# A minibinder against a peptidase C39-like domain

One tryptophan stood out at this site, projecting from a strand of the target to meet a leucine, a methionine and an aspartate on the binder. The target was a peptidase C39-like domain-containing protein from the Patescibacteria group, and the binder was a helical miniprotein of 68 residues. All structures and binding effects described here were computed, not measured.

Target sequence: MVGRKKFVYQERLVKGWCGPAVLVMALRSLGFSVTQEELAKIAPYDPNWGTDHRAMLFGARHFVPGAHETFGRSLEELALIATRDAVILNFMDTELGREPLLGAGNGEDGHYILLEKLTDNGLFVVDPNPISPVDGGLRRISSEWFERHFWDIDRGWKVVERWALVIPANP

Starting binder: MTLFEELQALIRSEKKASEETLKSEFAALLKSGNPSQDQLDEVMSEIKARYPGMIPSIKRVAREVAAA

Predicted starting complex, target first:
């Protein structure tokens, strides 16, 4: 049973394209030849609000029909899934104007990242934001911090807790 | 005036509202104003245009209201 390959870093090409960038990294890890420009058309983004969850799901399902959202899984469960499948997380990168870790200072508040692994020392993610190009975009985030930030408001203007997009390696 | 109309007037007023007033009126809209999707689209777009730095705080208000 063969899982995903290692992620090959894709820095977002356009402000607001963290969605297209993580989709490209996820899909390429599963053997698809895709570009951010292609994904930005298939999973259409809004210049003001980015790529919403429905667009992310639609873009993923265009290539992998088995792609699906989850809402109630622990980071431990998601990390186990991520050993085989590509797992995208959405979180609030900004907290009350104070503690942006990954790029809220560029005007973005909700953000997409790829889940790499969870360890006792934190959550390891691949971040398409330009301020994280070091070490192939790999970043470590405090699990406690991420748990407080594991939410966003989507274009339905309703709170979505613990959103993940699973793109399975063997559809 | 509806809560939606009150908030919209606040956003559009000549003098900028305080952060506390904007948050309070948005919370009231969510709690009691039964806003339509179109009304929420419009309010959020107008807040983004005039108070872009407030968006994370406005989203947190929505989370707090949802949790109540």
């Amino acid at each position: 049973m063969v899982g995903r390959k290692k992620f090959v870093y894709q820095e977002r090409l356009v402000k607001g394209w963290c969605g297209p960038a993580v989709l490209v990294m996820a899909l390429r890890s599963l053997g698809f030849s895709v570009t951010q420009e292609e994904l930005a058309k298939i999973a259409p983004y809004d210049p003001n609000w980015g790529t919403d969850h429905r667009a992310m799901l639609f873009g993923a399902r265009h290539f992998v029909p088995g792609a699906h959202e989850t809402f109630g899984r622990s980071l431990e469960e998601l990390a186990l899934i991520a050993t085989r499948d590509a797992v995208i997380l959405n979180f609030m990168d900004t907290e009350l104007g104070r503690e942006p870790l990954l790029g809220a200072g560029n005007g973005e508040d909700g953000h997409y990242i790829l889940l790499e692994k969870l360890t006792d020392n934190g959550l390891f993610v691949v971040d398409p934001n330009p301020i994280s190009p070091v070490d192939g975009g790999l970043r470590r985030i405090s699990s406690e911090w991420f748990e407080r930030h594991f939410w966003d408001i989507d274009r339905g203007w309703k709170v979505v807790e613990r959103w993940a997009l699973v793109i399975p390696a063997n559809p | 005036m509806t809560l939606f109309e009150e908030l919209q007037a606040l956003i559009r007023s000549e003098k900028k509202a305080s952060e506390e007033t904007l948050k309070s009126e948005f919370a009231a809209l969510l709690k009691s104003g039964n806003p339509s999707q179109d009304q929420l689209d419009e309010v959020m777009s107008e807040i983004k245009a005039r108070y872009p730095g407030m968006i994370p705080s406005i989203k947190r208000v929505a989370r707090e209201v949802a949790a109540a």

That tryptophan was Trp157. Binder helix 3 lay against it and reached the target's loop residues Asn48 and Trp49. Helix 4 crossed the target's Trp151 and Ile153, with the binder's Lys59 and Arg63 pointing toward nearby carboxylates. Each mutant was made from the best design so far, the incumbent, and compared with it. All substitutions were in the binder.

## The Trp157 face and the Glu161 edge

Following D41E and R63Q, the binder was predicted to bind less tightly. On helix 3, Glu41 kept the aspartate's salt bridge to target Arg155 and hydrogen bond to Trp157. On helix 4, Gln63 still lay against target Trp151 but gave up the arginine's contact with Val159 and salt bridge to Glu161. That missing charge pair seemed the likelier cost.

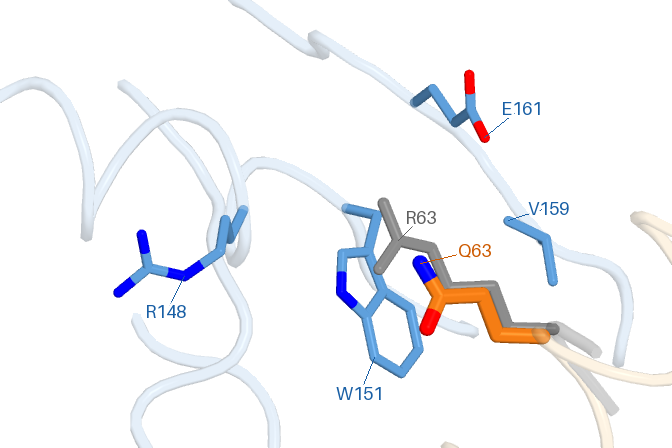
R63Q beside target Trp151, Val159 and Glu161, with the old side chain gray, the new one orange and target residues blue. Only one of the repeated predictions is pictured each time, with dashes for its possible hydrogen bonds; the text counts only contacts that most of the models share.

There was reason to expect that D41E with I55M made binding neither stronger nor weaker. Glu41 again paired with target Arg155, this time resting on Trp157 without the hydrogen bond. Met55, on helix 4, covered target Trp49 as the isoleucine had. Both substitutions conserved the local chemistry, and the result pointed further toward R63Q as the previous mutant's problem. The starting design remained the incumbent.

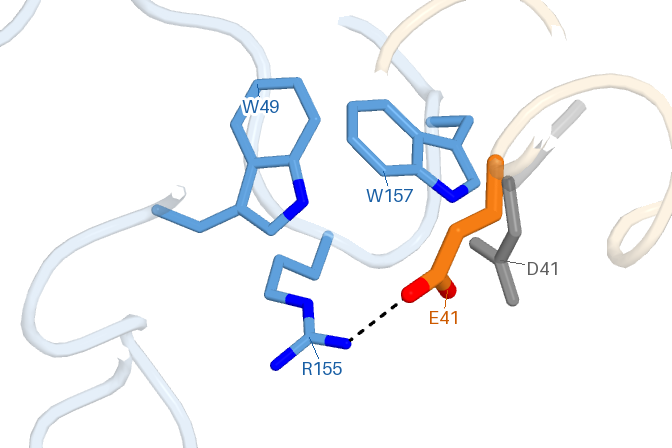
D41E with target Trp49, Arg155 and Trp157.

D41L with I55K was likely a far poorer binder, by the prediction. Leucine could make neither of Asp41's polar interactions and lay against target Trp49 instead. Lys55 left that ring for a salt bridge with target Glu108, while the binder's Met44 also lost Trp49. The new charge pair evidently did not compensate for the rearrangement.

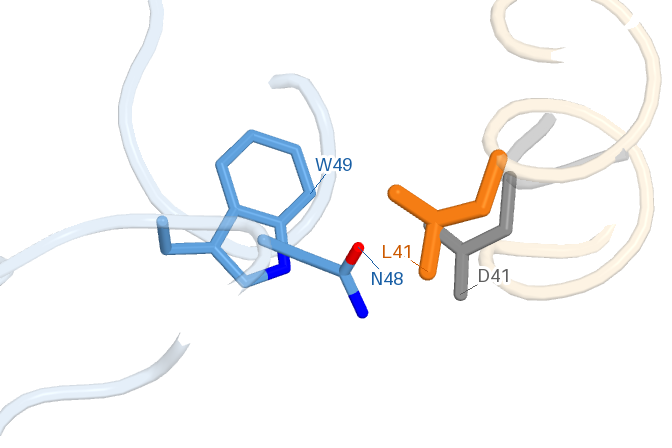
D41L near target Asn48 and Trp49, with the old binder laid onto the new pose.

## Around Asp109, Asp152 and Trp151

K59R with R63S appeared to impair predicted binding severely. In the incumbent, Lys59 on helix 4 ran its hydrocarbon stem past target Met92, Trp151 and Ile153, and paired its amine with Asp109 and Asp152. Arginine offered a bulkier charged head, while serine removed the reach and charge of Arg63. The mutant could not be placed reliably, so its contacts were unknown.

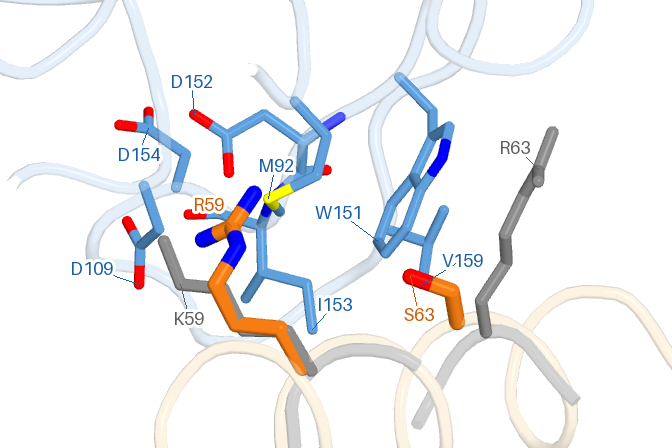
K59R and R63S laid onto the earlier pose, with target Asp109, Trp151, Asp152 and Val159.

For D41K with R63K, computed binding was lower. Lys63 preserved the arginine's contacts with target Trp151, Val159 and Glu161. Lys41 touched Trp157, but the hydrogen bond to that ring and the salt bridge to target Arg155 were gone. Reversing the charge near an arginine was the more obvious suspect, though a cost from Lys63 could not be excluded.

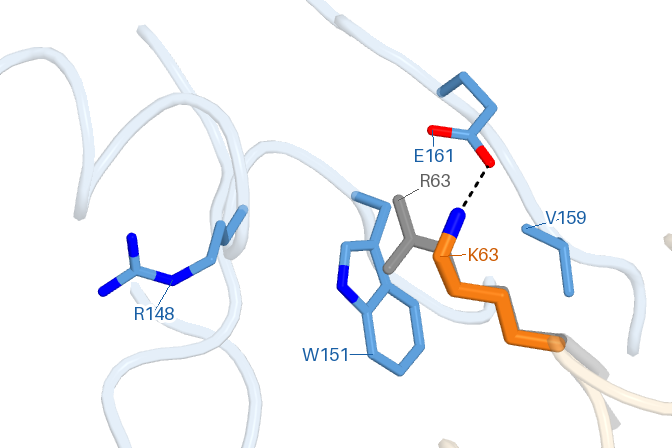
R63K with target Arg148, Trp151, Val159 and Glu161.

The K59R, R60T mutant had much lower predicted affinity than the incumbent. Arg59 still formed salt bridges with target Asp109 and Asp152, but lacked the lysine's nonpolar packing. Next door on helix 4, Thr60 made no lasting contact where the arginine had leaned on target Trp151, and the whole binder shifted. Charge pairing at 59 was apparently not enough to hold the original arrangement.

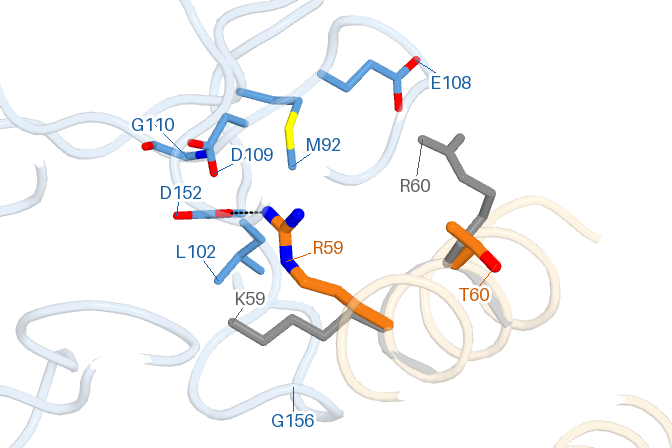
K59R and R60T near target Met92, Asp109 and Asp152, with the old binder laid onto the new pose.

Following D41R and K59L, the binder was expected to bind far less tightly. Leucine could imitate the stem of Lys59 but offered nothing to target Asp109 and Asp152, and Arg41 put a positive charge where an acid had faced target Arg155. No dependable pose emerged, so these remained chemical arguments.

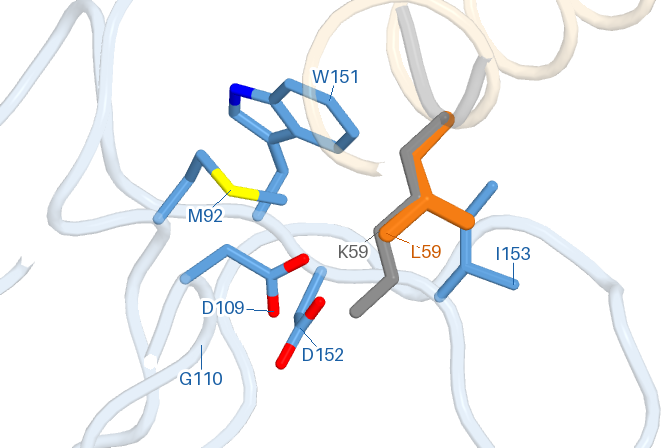
K59L laid onto the earlier pose, among target Met92, Asp109, Trp151 and Asp152.

The calculation gave reason to expect that K59R with R63N made binding much weaker. Asparagine, short and neutral, could not replace Arg63's salt bridge to target Glu161, and the lysine between the target's aspartates was altered as well. The binder's position was again uncertain, and the loss could not be divided between the substitutions.

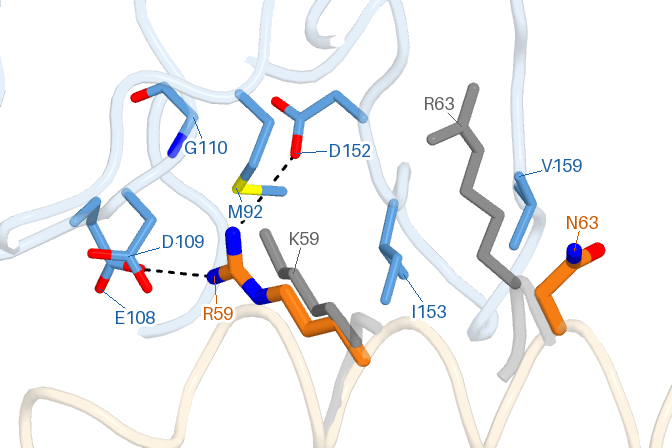
K59R and R63N with target Met92, Asp109, Asp152 and Val159.

K59L with R63Q was modelled as a likely far poorer binder. Together they removed the positive charges that had met target Asp109, Asp152 and Glu161, and no convincing complex was found. R63Q had cost less when paired with D41E, which suggested that losing Lys59 added substantially to the damage. The starting design was still the incumbent.

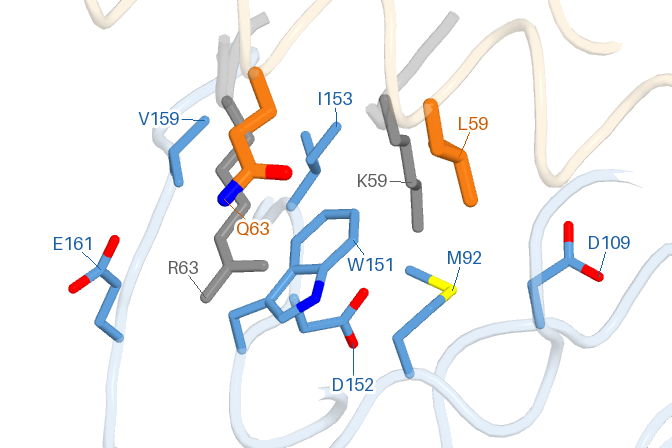
K59L and R63Q with target Asp109, Trp151, Asp152 and Glu161.

## The Ile153 surface

S45A with A62V appeared to improve binding in the model, and this mutant became the incumbent. Ala62 on helix 4 had only grazed target Ile153 and Val159, whereas valine packed against Ile153. Position 45 on helix 3 just brushed target Trp49 as either serine or alanine. Better filling of a hydrophobic gap was the natural reading, although alanine's preference for helices may also have helped.

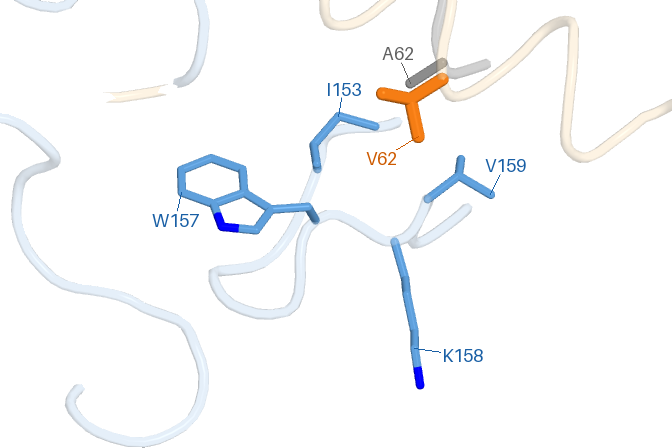
A62V with target Ile153, Trp157, Lys158 and Val159.

For V62I with R63E, predicted binding was far lower. Ile62 extended the valine's contact from target Ile153 to Trp157 and Lys158. Glu63 still lay on Trp151 and Val159, but replaced the salt bridge to Glu161 with a like charge. The binder's Lys59 also lost target Met92, Trp151 and Asp152. Charge reversal probably hurt, and the larger isoleucine may have nudged the helix.

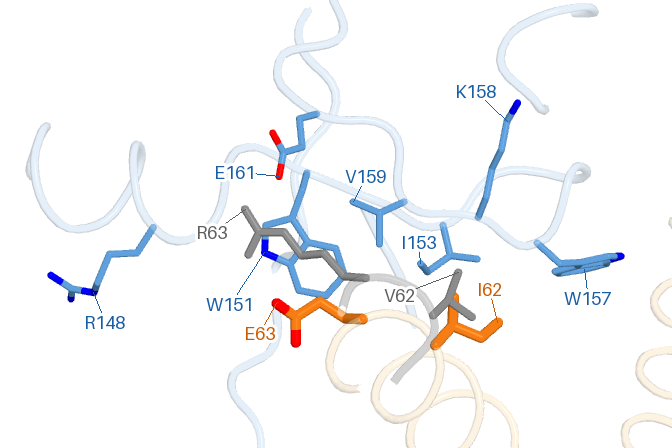
V62I and R63E with target Trp151, Ile153, Trp157 and Glu161.

## The Gly156 turn

The Q37N, P52K mutant had higher predicted affinity and became the incumbent, carrying Ala45 and Val62 with it. On helix 3, Gln37 had hydrogen-bonded to the backbone of target Arg155, while the shorter asparagine settled against Gly156 and Trp157. Position 52, in a binder loop, had no persistent target contact before or after. Further along, however, the binder's Ile55 gained target Asp109, and Pro56 gained Met92 and Glu108. Either a closer fit at 37 or a loop freed of its proline could have reseated helix 4.

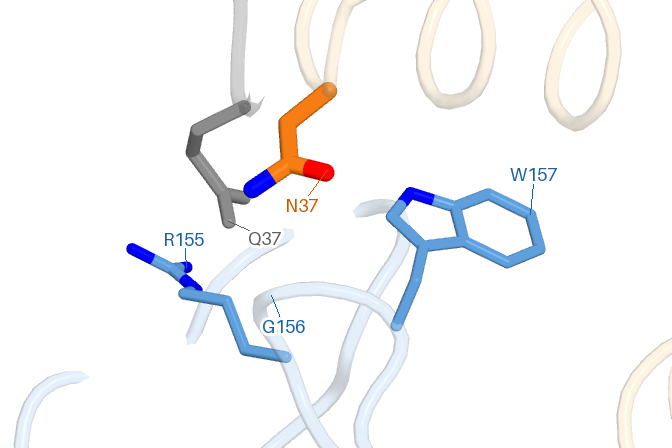
Q37N beside target Arg155, Gly156 and Trp157.

Following N37I and D41E, the binder was predicted to bind less tightly. The branched Ile37 only skimmed the target's Gly156 and Trp157, where asparagine had fitted closely. Asp41 in this incumbent hydrogen-bonded to Trp157 without a salt bridge; Glu41 kept that bond and reached target Arg155, but also approached the like charge of target Asp46. Poorer packing and repulsion were both plausible costs.

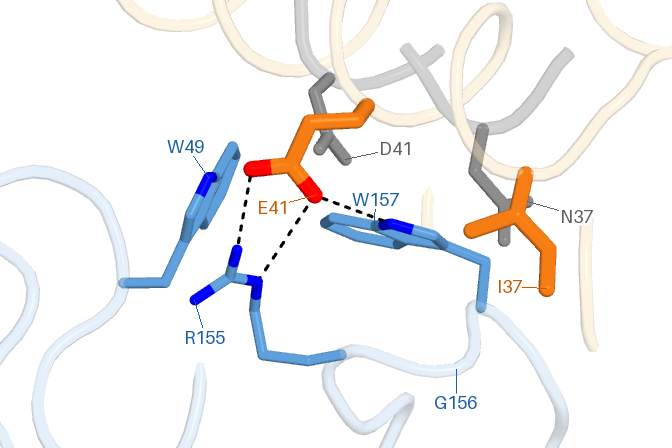
N37I and D41E with target Trp49, Arg155, Gly156 and Trp157.

## The Met92 patch and the flanking aromatics

There was reason to expect that I55L with P56T made binding weaker. Leu55 met target Asp109 as isoleucine had. Pro56, early in helix 4, had rested on target Met92, Thr94 and Glu108; threonine kept Met92 and Thr94 and hydrogen-bonded to the backbone of Glu108. The contacts did not explain the decline, though proline's rigidity may have mattered.

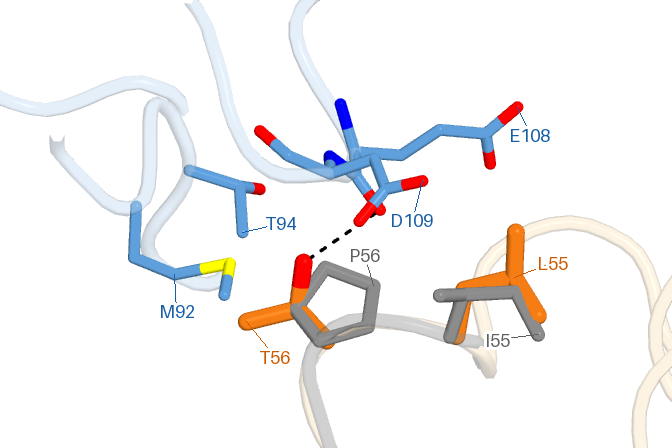
I55L and P56T with target Met92, Thr94, Glu108 and Asp109.

D41A with P56A was likely a poorer binder in the calculation. Ala41 touched target Trp157 but could not accept its hydrogen bond, and Ala56 scarcely reached the Met92, Thr94 and Glu108 surface that proline had covered. The binder's Val62 also lost the contact it had by then made with Trp157. Both side chains had probably become too small for their sites.

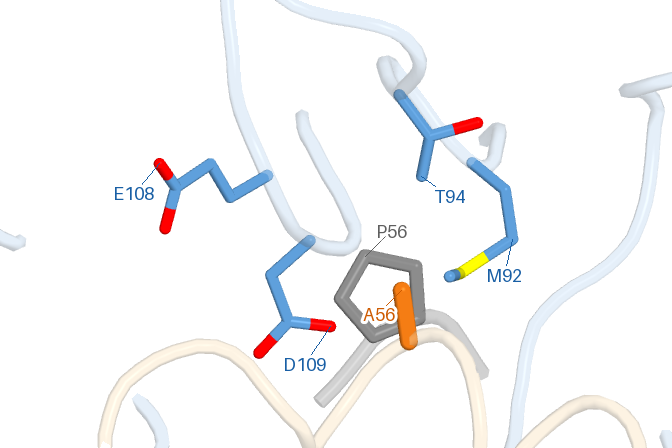
P56A with target Met92, Thr94, Glu108 and Asp109.

A45G with R63F appeared to impair modelled binding greatly. Phe63 covered target Trp151 and Val159, as arginine had, but could not pair with Glu161. Position 45 remained at the fringe, where glycine may have loosened helix 3. The binder's Asn37, Ile55 and Pro56 also lost contacts. In this pairing, an aromatic ring did not stand in for the charge.

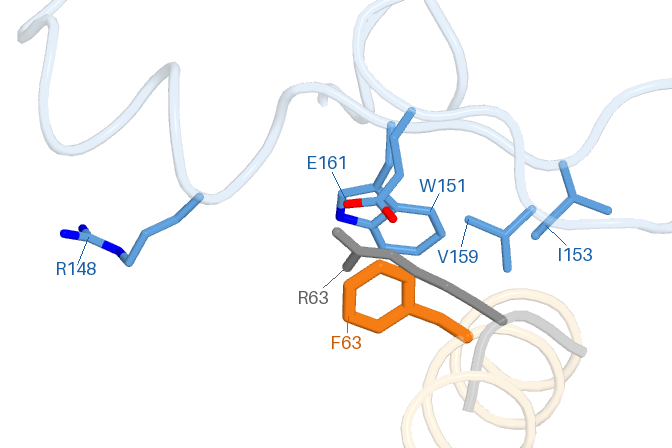
R63F with target Trp151, Ile153, Val159 and Glu161.

For D41T with I55F, computed binding was lower. Thr41 preserved the hydrogen bond to target Trp157 and packed on its ring. Phe55 lay against target Trp49, whereas the incumbent's isoleucine had met Asp109. The binder's Asn37 lost target Gly156 and Trp157, and Pro56 lost Met92, suggesting that the substitutions disturbed the seating of both helices.

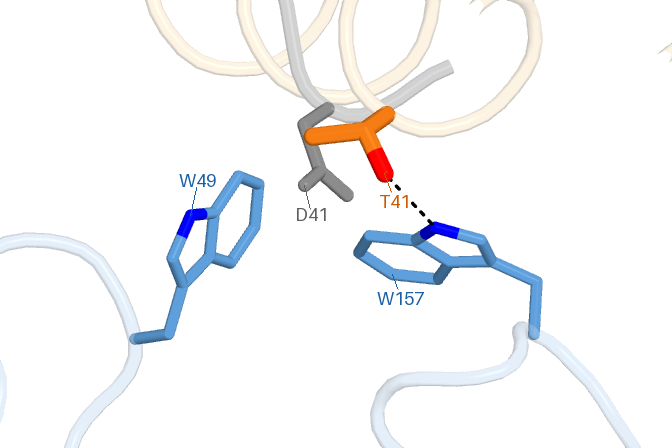
D41T with target Trp49 and Trp157.

## What the target asked of a binder

The best design was the Q37N, P52K mutant, which also carried S45A and A62V. It was predicted to bind far better than the start, with a confidently modelled interface.

Final binder: MTLFEELQALIRSEKKASEETLKSEFAALLKSGNPSNDQLDEVMAEIKARYKGMIPSIKRVVREVAAA

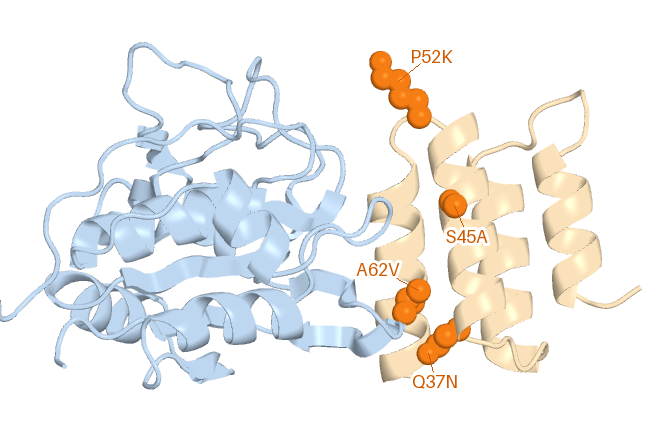
The whole final complex, with the target pale blue, the binder pale orange and side chains differing from the start as orange spheres.

Because substitutions came in pairs, every preference at a single position was an inference. The predictions favored, above all, a lysine at binder position 59, with its stem against target Met92, Trp151 and Ile153 and its charge shared by Asp109 and Asp152. They also favored a long, positive side chain at 63, preferably arginine, spanning Trp151 and Val159 to reach Glu161. Arg60 added cover on Trp151.

Around target Trp157, the favored arrangement was nonpolar packing from the binder's Phe26, Leu40 and Met44, a compact asparagine at 37 and an acid at 41, with aspartate the safest. Valine at 62 suited Ile153, while Ile55 and Pro56 fitted the surface formed by target Met92, Thr94, Glu108 and Asp109. Ala45 and Lys52 came along in the favored mutants with little or no direct contact.

The predictions argued against replacing Lys59, even with arginine, against neutralizing or reversing the charges at 41 and 63, and against lysine or phenylalanine at 55. They favored modest adjustments of fit that left helix 4's salt bridges intact.